Substitutions in an antibody Fv against UPF0102 protein DVS28_a3416

The target is UPF0102 protein DVS28_a3416, from Euzebya.

Target sequence (residues named without a prefix): MHDRQQLGAHGEALAADHLRAAGHEILHRNWRTSVEGVRGELDLVTRDRDTLVVVEVKTRRSTLAGTASEAVGWQKRRRLRRLTGLYLAEHPHRGPVRGDVVALDLADDGRWAITHHRGVW

Starting Fv (heavy chain H:, light chain L:, each numbered sequentially): VH: QVQLVQSGAEVKKPGASVKVSCKASGAIFSYAAFHWVRQAPGQGLEWMGRIDFKKGKTKYAPRLQDRVTMTRDTSTSTVYMELSSLRSEDTAVYYCARYMLPKGDYWGQGTTVTVSS VL: DVVMTQSPLSLPVTLGQPASISCKSSQSLSDNYQATQLNWFQQRPGQSPRRLIYWASIRASGVPDRFSGSGSGTDFTLKISRVEAEDVGVYYCMQDFQAPYTFGQGTRLEIK

The predicted pose of the binder on its target:
Amino acid sequence: MHDRQQLGAHGEALAADHLRAAGHEILHRNWRTSVEGVRGELDLVTRDRDTLVVVEVKTRRSTLAGTASEAVGWQKRRRLRRLTGLYLAEHPHRGPVRGDVVALDLADDGRWAITHHRGVW
Amino acid sequence: QVQLVQSGAEVKKPGASVKVSCKASGAIFSYAAFHWVRQAPGQGLEWMGRIDFKKGKTKYAPRLQDRVTMTRDTSTSTVYMELSSLRSEDTAVYYCARYMLPKGDYWGQGTTVTVSS
Amino acid sequence: DVVMTQSPLSLPVTLGQPASISCKSSQSLSDNYQATQLNWFQQRPGQSPRRLIYWASIRASGVPDRFSGSGSGTDFTLKISRVEAEDVGVYYCMQDFQAPYTFGQGTRLEIK
């Protein structure tokens, strides 16, 4: 497995643990639509009480100067909203829908820092 | 599954050096850090330092920084801890650990180092 | 250095009863953007340490749900809801907020 892929997989596992500890039920991980020609995936789909929460997980080494990368750009936001619409077509949900970002930073000492941004897309 | 296997027990005289090895079996996440923790008989745990496996960067506890050296060999998946100018108070079990939240840490079995005249 | 202070240092407990261990840090173990960098370890007799709790309250993989952690800032607690014979050992809190990482003195849990 490529090192960057391993880093991302580890960050997603940590995000899932954080969300469970915060009371979320994990519904799907790395969800991909069955619709042909549509690329991309939703990192985590969860339920927080009556709210469906789609979570984008961002994982990086803490030595990067990419603090602005915690924002989800408008193009990525559009794609995530499209995928969320397809998710809801396949998994109906009554109630609010929210987009979150969970950011994970791996320090040189093996320590992880985690930041959870609620409702940011 | 990762296992950490440490080198065997050592008996040393004051003033000598000891080098303990810690070999990982199985796949190593290249961003992992390895930590060394020691425990004197009947005492608590003391963090000695850590080494970043990929880059080899180290950070040592200030109490030990003049006497401790940590290295790694990526080709054999092994990390090393060397402690010089040994004193009787360095008698302890020395543990290596791979520090990877939350998949659980992997700890070596420990290496007893006895310093006596 | 961040000083970690545990109490009690010795904890005799009757099987099936709850146990509670306190840990205090000499400074806060979090900032505005980071999870609380407080860990709990168990060391059974003759064994290597094992992480039980990280980020103050999250159980590590494979840890039974009778273990729980709580606290924030400088005051932290490890609880065992019902003590079993396999829980005998020494429990350490540890901060990884800043190097050097430091452990509490340990709490020896024994069945009385």

Every structure and ranking here is a computed prediction, and none is a measurement.

1. Q: L:Gln37, in CDR-L1, rests against target Arg111. What does L:Gln37→Phe do? A: The mutant ranks far worse than the start. It has no reliable pose, so contacts cannot explain why, though a rigid ring may fit poorly where a flexible, neutral amide sits.

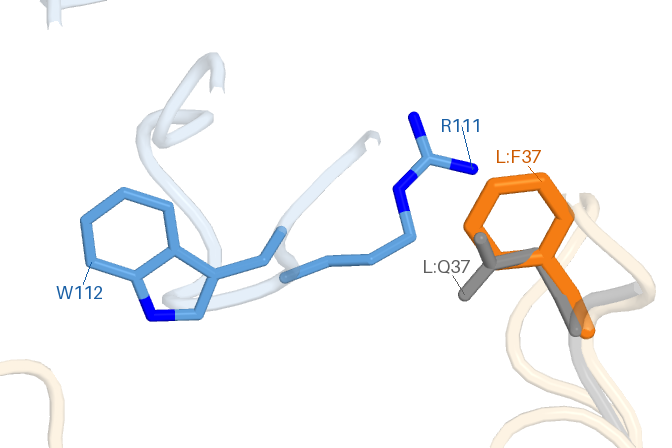
L:Gln37→Phe laid onto the earlier pose, with the old side chain gray, the new one orange and target Arg111 and Trp112 blue. Here and below, any dashes link polar atoms that lie close in one sampled model; the description keeps to bonds found in a majority of the models.

2. Q: In the same loop, L:Gln34 touches target Ala113. How does L:Gln34→Thr fare? A: It underperforms the start in silico. Its placement is uncertain, but the shorter, branched threonine might alter how the loop meets the target's strand.

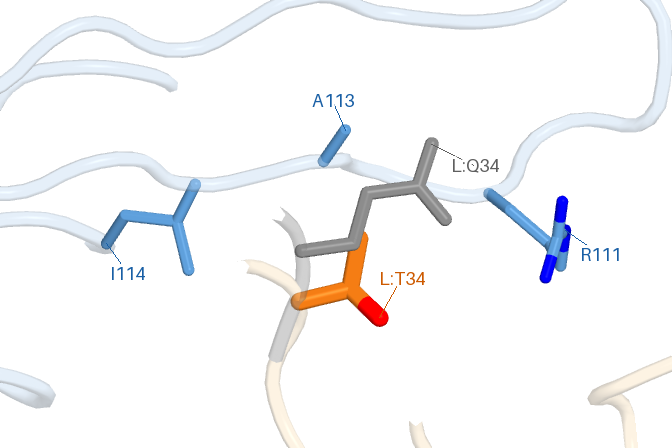
L:Gln34→Thr with target Arg111, Ala113 and Ile114.

3. Q: L:Ile58, in CDR-L2, meets Ala21 on a target helix. What follows from L:Ile58→Tyr? A: This mutant is expected to be a much weaker binder than the start. No dependable pose emerges, so crowding of the helix by the larger ring is only a guess.

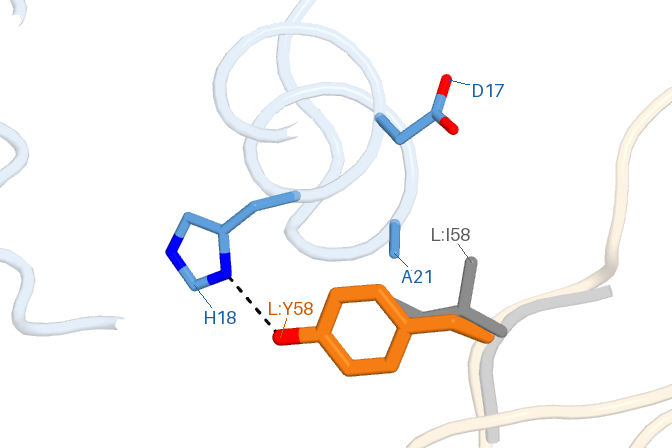
L:Ile58→Tyr with target Asp17, His18 and Ala21.

4. Q: L:Gln37 lies against the positively charged target Arg111. How does L:Gln37→Glu compare with the start? A: It ranks lower, and the start remains the best design so far. The modelling leaves the pose unresolved. Since glutamate and phenylalanine both lose ground, the position may need glutamine's amide, which can donate a hydrogen bond.

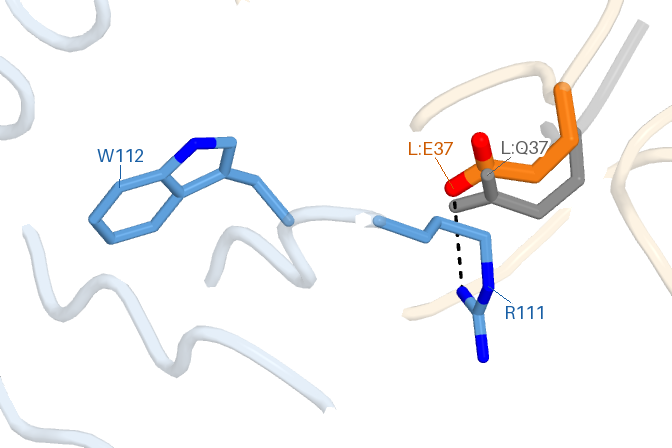
L:Gln37→Glu with target Arg111 and Trp112.

5. Q: H:Leu101, in CDR-H3, leans on target Trp112 and hydrogen-bonds to His10 through its backbone. What happens with H:Leu101→Asn? A: The mutant ranks better and becomes the best design so far. The asparagine holds no consistent target contact in this model, so the contacts leave the gain unexplained.

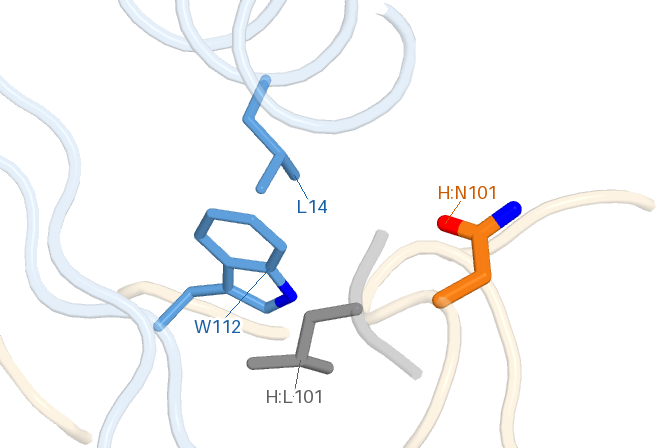
H:Leu101→Asn with target Leu14 and Trp112.

6. Q: L:Ala35, in CDR-L1, shares a backbone-to-backbone hydrogen bond with target Ile114. Where does L:Ala35→Asn rank? A: Higher than the best design so far, and it is carried forward. The asparagine hydrogen-bonds to the backbones of Trp112 and Ile114 and nestles against Ala113 and Ile114. Elsewhere, L:Gln34 gains a backbone bond with Ile114, L:Tyr33 reaches Ala113, and H:Asn101 bonds to His10, while L:Trp55 loses a bond to the Trp112 backbone and L:Asp96 its packing against Arg111. An amide can both donate and accept hydrogen bonds, which probably suits the exposed backbone of this strand.

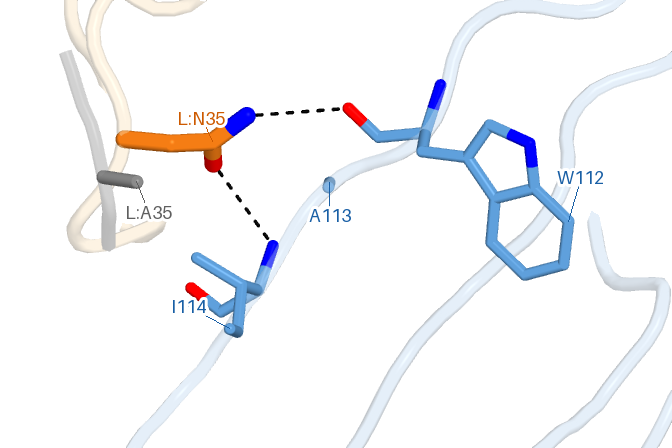
L:Ala35→Asn with target Trp112, Ala113 and Ile114.

7. Q: H:Asp52, in CDR-H2, forms a salt bridge with target Arg61 but sits near the like-charged Asp108. What is the net effect of H:Asp52→Gly? A: The mutant ranks far below the best design so far. Glycine makes no lasting contact. H:Pro102 gains a contact with Ala13, but H:Tyr31 leaves Leu7, and the bonds from H:Asn101 to His10 and L:Gln34 to Ile114 disappear. Losing the salt bridge, and perhaps loosening the loop, seems to outweigh any relief from repulsion.

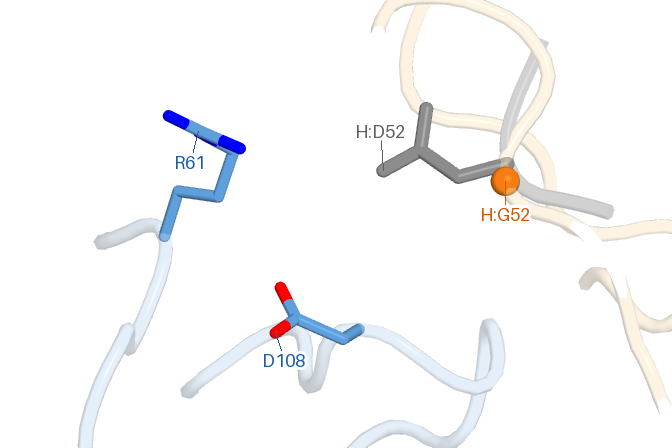
H:Asp52→Gly with target Arg61 and Asp108.

8. Q: H:Tyr31, in CDR-H1, lies among target Asp3, Leu7, Arg61 and Leu106, its backbone hydrogen-bonded to Arg61. What does H:Tyr31→Lys bring? A: A much weaker binder is predicted, and tyrosine stays. The mutant cannot be placed reliably. Lysine could pair with Asp3, but it probably covers the leucines less well than a ring and may repel Arg61.

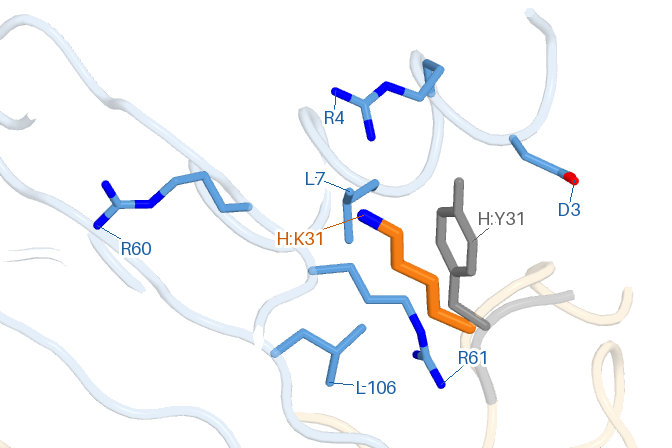
H:Tyr31→Lys laid onto the earlier pose, with target Asp3, Leu7, Arg61 and Leu106.

9. Q: H:Asn101 now hydrogen-bonds to target His10 and touches Trp112. How does H:Asn101→Gly perform? A: In silico, it underperforms the best design so far. Glycine only grazes Gly110 and Trp112. The backbone of H:Met100 gains a bond to Trp112, but H:Phe29 leaves Leu106, H:Ala33 leaves Asp109, and L:Asp96 loses its backbone bond to Arg111. With asparagine ahead of both leucine and glycine, a compact polar side chain appears to suit this spot.

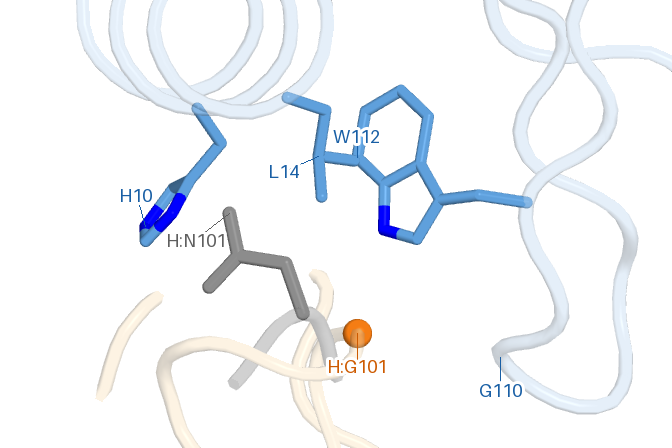
H:Asn101→Gly with target His10, Leu14, Gly110 and Trp112.

10. Q: L:Tyr101, in CDR-L3, hydrogen-bonds to Asp109 in a target loop. What comes of L:Tyr101→Asn? A: The mutant ranks worse and is set aside. Asparagine keeps no regular contact with the target, and L:Asn35 slips off Ala113. Although it can donate a hydrogen bond, asparagine probably lacks the reach and shape of tyrosine.

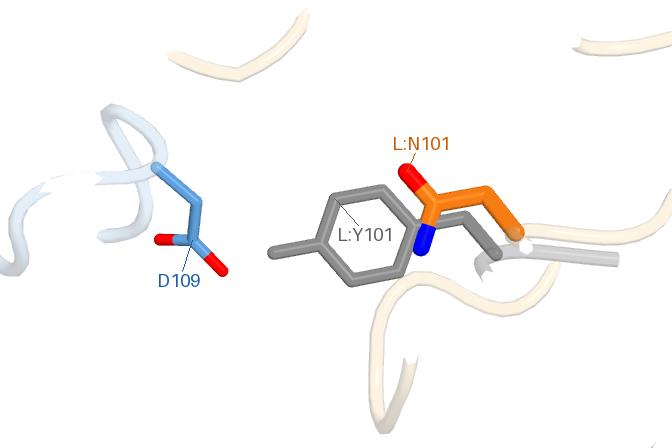
L:Tyr101→Asn with target Asp109.

11. Q: L:Tyr33, in CDR-L1, sits against target Ala113. What happens when L:Tyr33→Phe removes its hydroxyl? A: The design ranks far lower, so tyrosine is retained. The ring still meets Ala113, but L:Asn35 loses its bond to the Trp112 backbone. The hydroxyl may help position the loop, although these contacts only partly explain so large a drop.

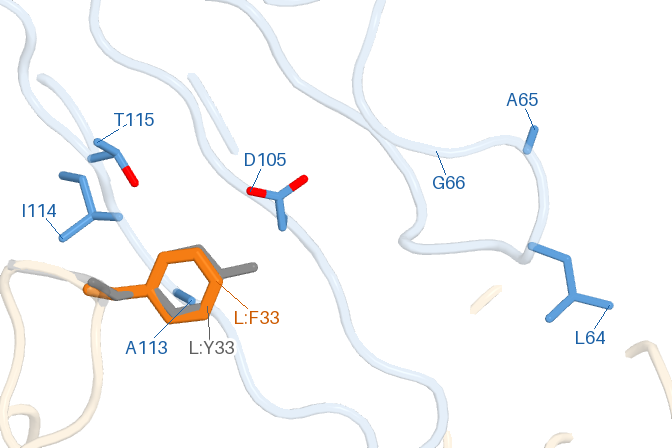
L:Tyr33→Phe with target Leu64, Asp105, Ala113 and Thr115.

12. Q: The framework residue L:Tyr54 touches target Leu14 and hydrogen-bonds to Asp17. How does L:Tyr54→Asp fare? A: It is expected to bind much more weakly than the best design so far. There is no trustworthy pose to inspect, but aspartate would plausibly uncover Leu14 and set a negative charge near Asp17.

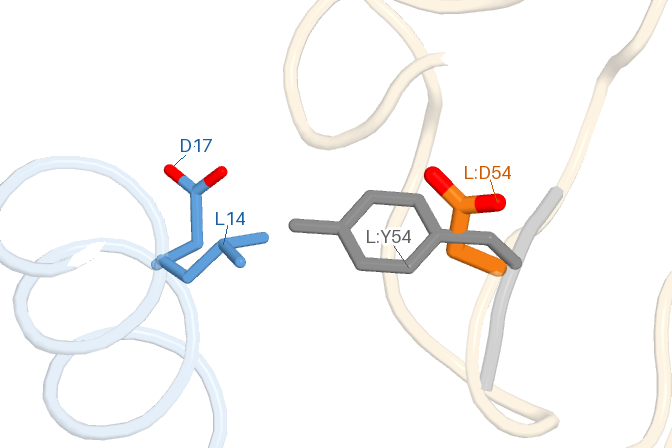
L:Tyr54→Asp with target Leu14 and Asp17.

13. Q: H:Tyr99, in CDR-H3, just brushes target Gly110. Where does H:Tyr99→Ala land? A: About level with the best design so far, and it is not carried forward. Alanine has no persistent target contact. H:Ala33 and H:His35 lose contacts with Asp109, while the H:Met100 backbone gains a bond to Trp112 and H:Asp52 is no longer close to Asp108. These shifts may cancel, and the ring itself seems to add little.

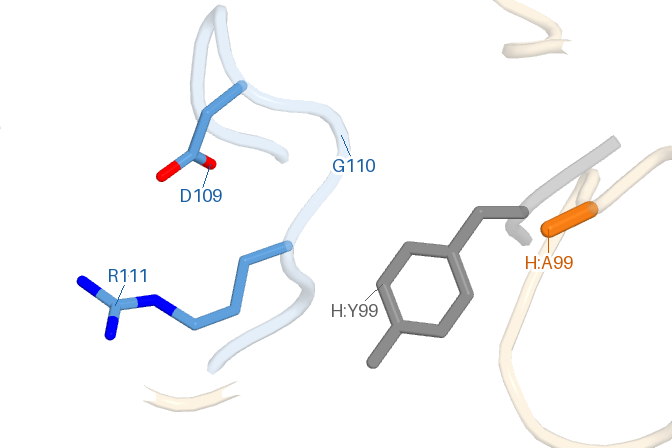
H:Tyr99→Ala with target Asp109, Gly110 and Arg111.

14. Q: H:Phe53, in CDR-H2, has no consistent contact with the target. What does H:Phe53→Trp do? A: It outperforms the best design so far in silico and takes its place. Tryptophan does not engage the target steadily either. The H:Met100 backbone gains a bond to Trp112, while H:Tyr31 leaves Leu7 and H:Ala33 and H:His35 leave Asp109. The contacts give no clear explanation, though the larger ring might act indirectly on loop shape.

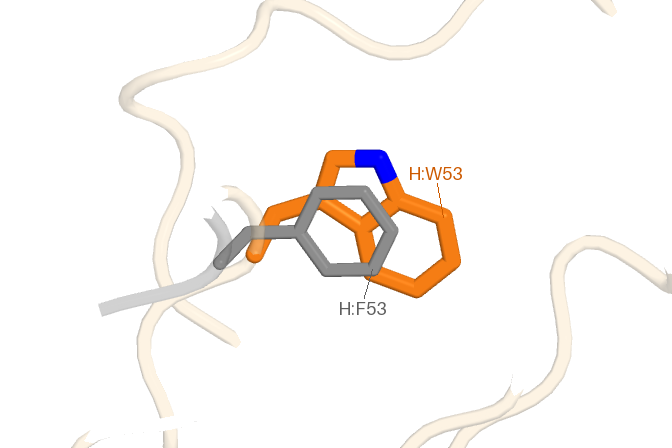
H:Phe53→Trp, with no target residue near enough to be drawn.

15. Q: L:Tyr101 now only skims target Asp109. What is the result of L:Tyr101→Arg? A: The mutant ranks lower and is dropped, even though arginine forms a salt bridge with Asp109. That pairing may not repay the cost of restraining and desolvating a long, charged side chain. Together with the asparagine mutant, this suggests that tyrosine's shape matters here.

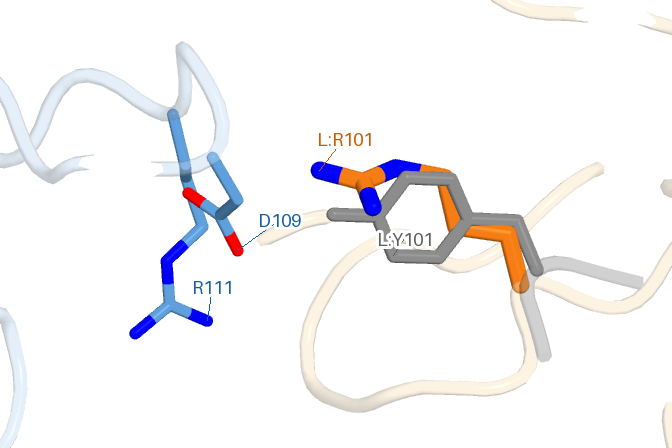
L:Tyr101→Arg with target Asp109 and Arg111.

16. Q: L:Tyr33 now hydrogen-bonds to the backbone of target Leu64 as well as touching Ala113. How does L:Tyr33→Asn compare? A: It ranks far worse than the best design so far. Asparagine makes only glancing contact with Ala113, Ile114 and Thr115. H:Asn101 loses His10 and Leu14 while its backbone replaces that of H:Met100 in bonding to Trp112, and H:Tyr31 regains Leu7. Given the phenylalanine result, the position likely needs a hydroxyl held out at the end of a ring.

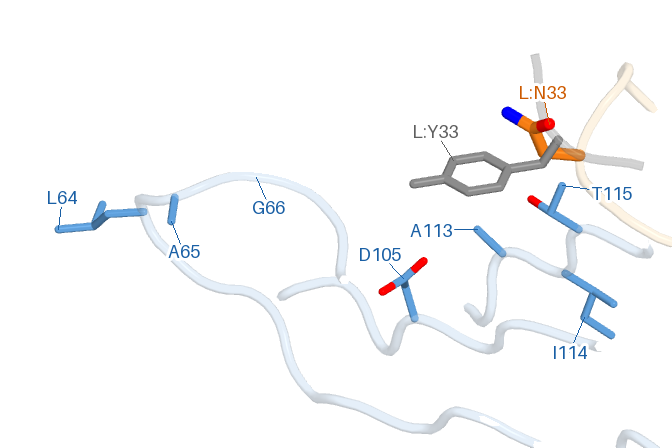
L:Tyr33→Asn with target Leu64, Ala113, Ile114 and Thr115.

The best design overall carries H:Leu101→Asn, L:Ala35→Asn and H:Phe53→Trp. It ranks far better than the start, and its interface is predicted with moderate confidence.

Final Fv: VH: QVQLVQSGAEVKKPGASVKVSCKASGAIFSYAAFHWVRQAPGQGLEWMGRIDWKKGKTKYAPRLQDRVTMTRDTSTSTVYMELSSLRSEDTAVYYCARYMNPKGDYWGQGTTVTVSS VL: DVVMTQSPLSLPVTLGQPASISCKSSQSLSDNYQNTQLNWFQQRPGQSPRRLIYWASIRASGVPDRFSGSGSGTDFTLKISRVEAEDVGVYYCMQDFQAPYTFGQGTRLEIK

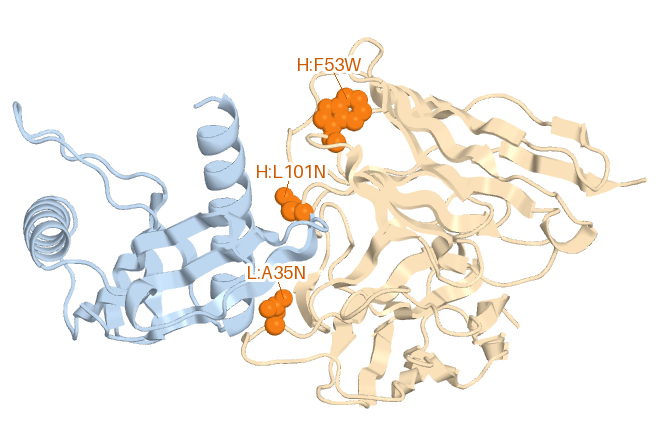
The final complex, with the target pale blue, the binder pale orange and the side chains that differ from the start as orange spheres.

Along the target strand from Arg111 to His116, the predictions favor neutral amides and hydrogen bonds to the target's backbone, supplied by L:Gln34, L:Asn35 and L:Gln37. Beside them, they favor both the ring and the hydroxyl of L:Tyr33.

On the target helix, they favor L:Tyr54 against Leu14 and Asp17, the aliphatic L:Ile58 at Ala21, and the small polar H:Asn101 at His10. Around Arg61, they prefer aromatic H:Tyr31 and acidic H:Asp52, although the latter's salt bridge is not among the final model's contacts. H:Trp53 and L:Tyr101 are preferred despite little direct contact, while H:Tyr99 tolerates alanine.

The predictions argue against aromatic rings in place of L:Gln37 or L:Ile58, charges in place of H:Tyr31 or L:Tyr54, and glycine in place of H:Asp52 or H:Asn101. They also give no support to adding a charge simply because the opposite one lies nearby on the target.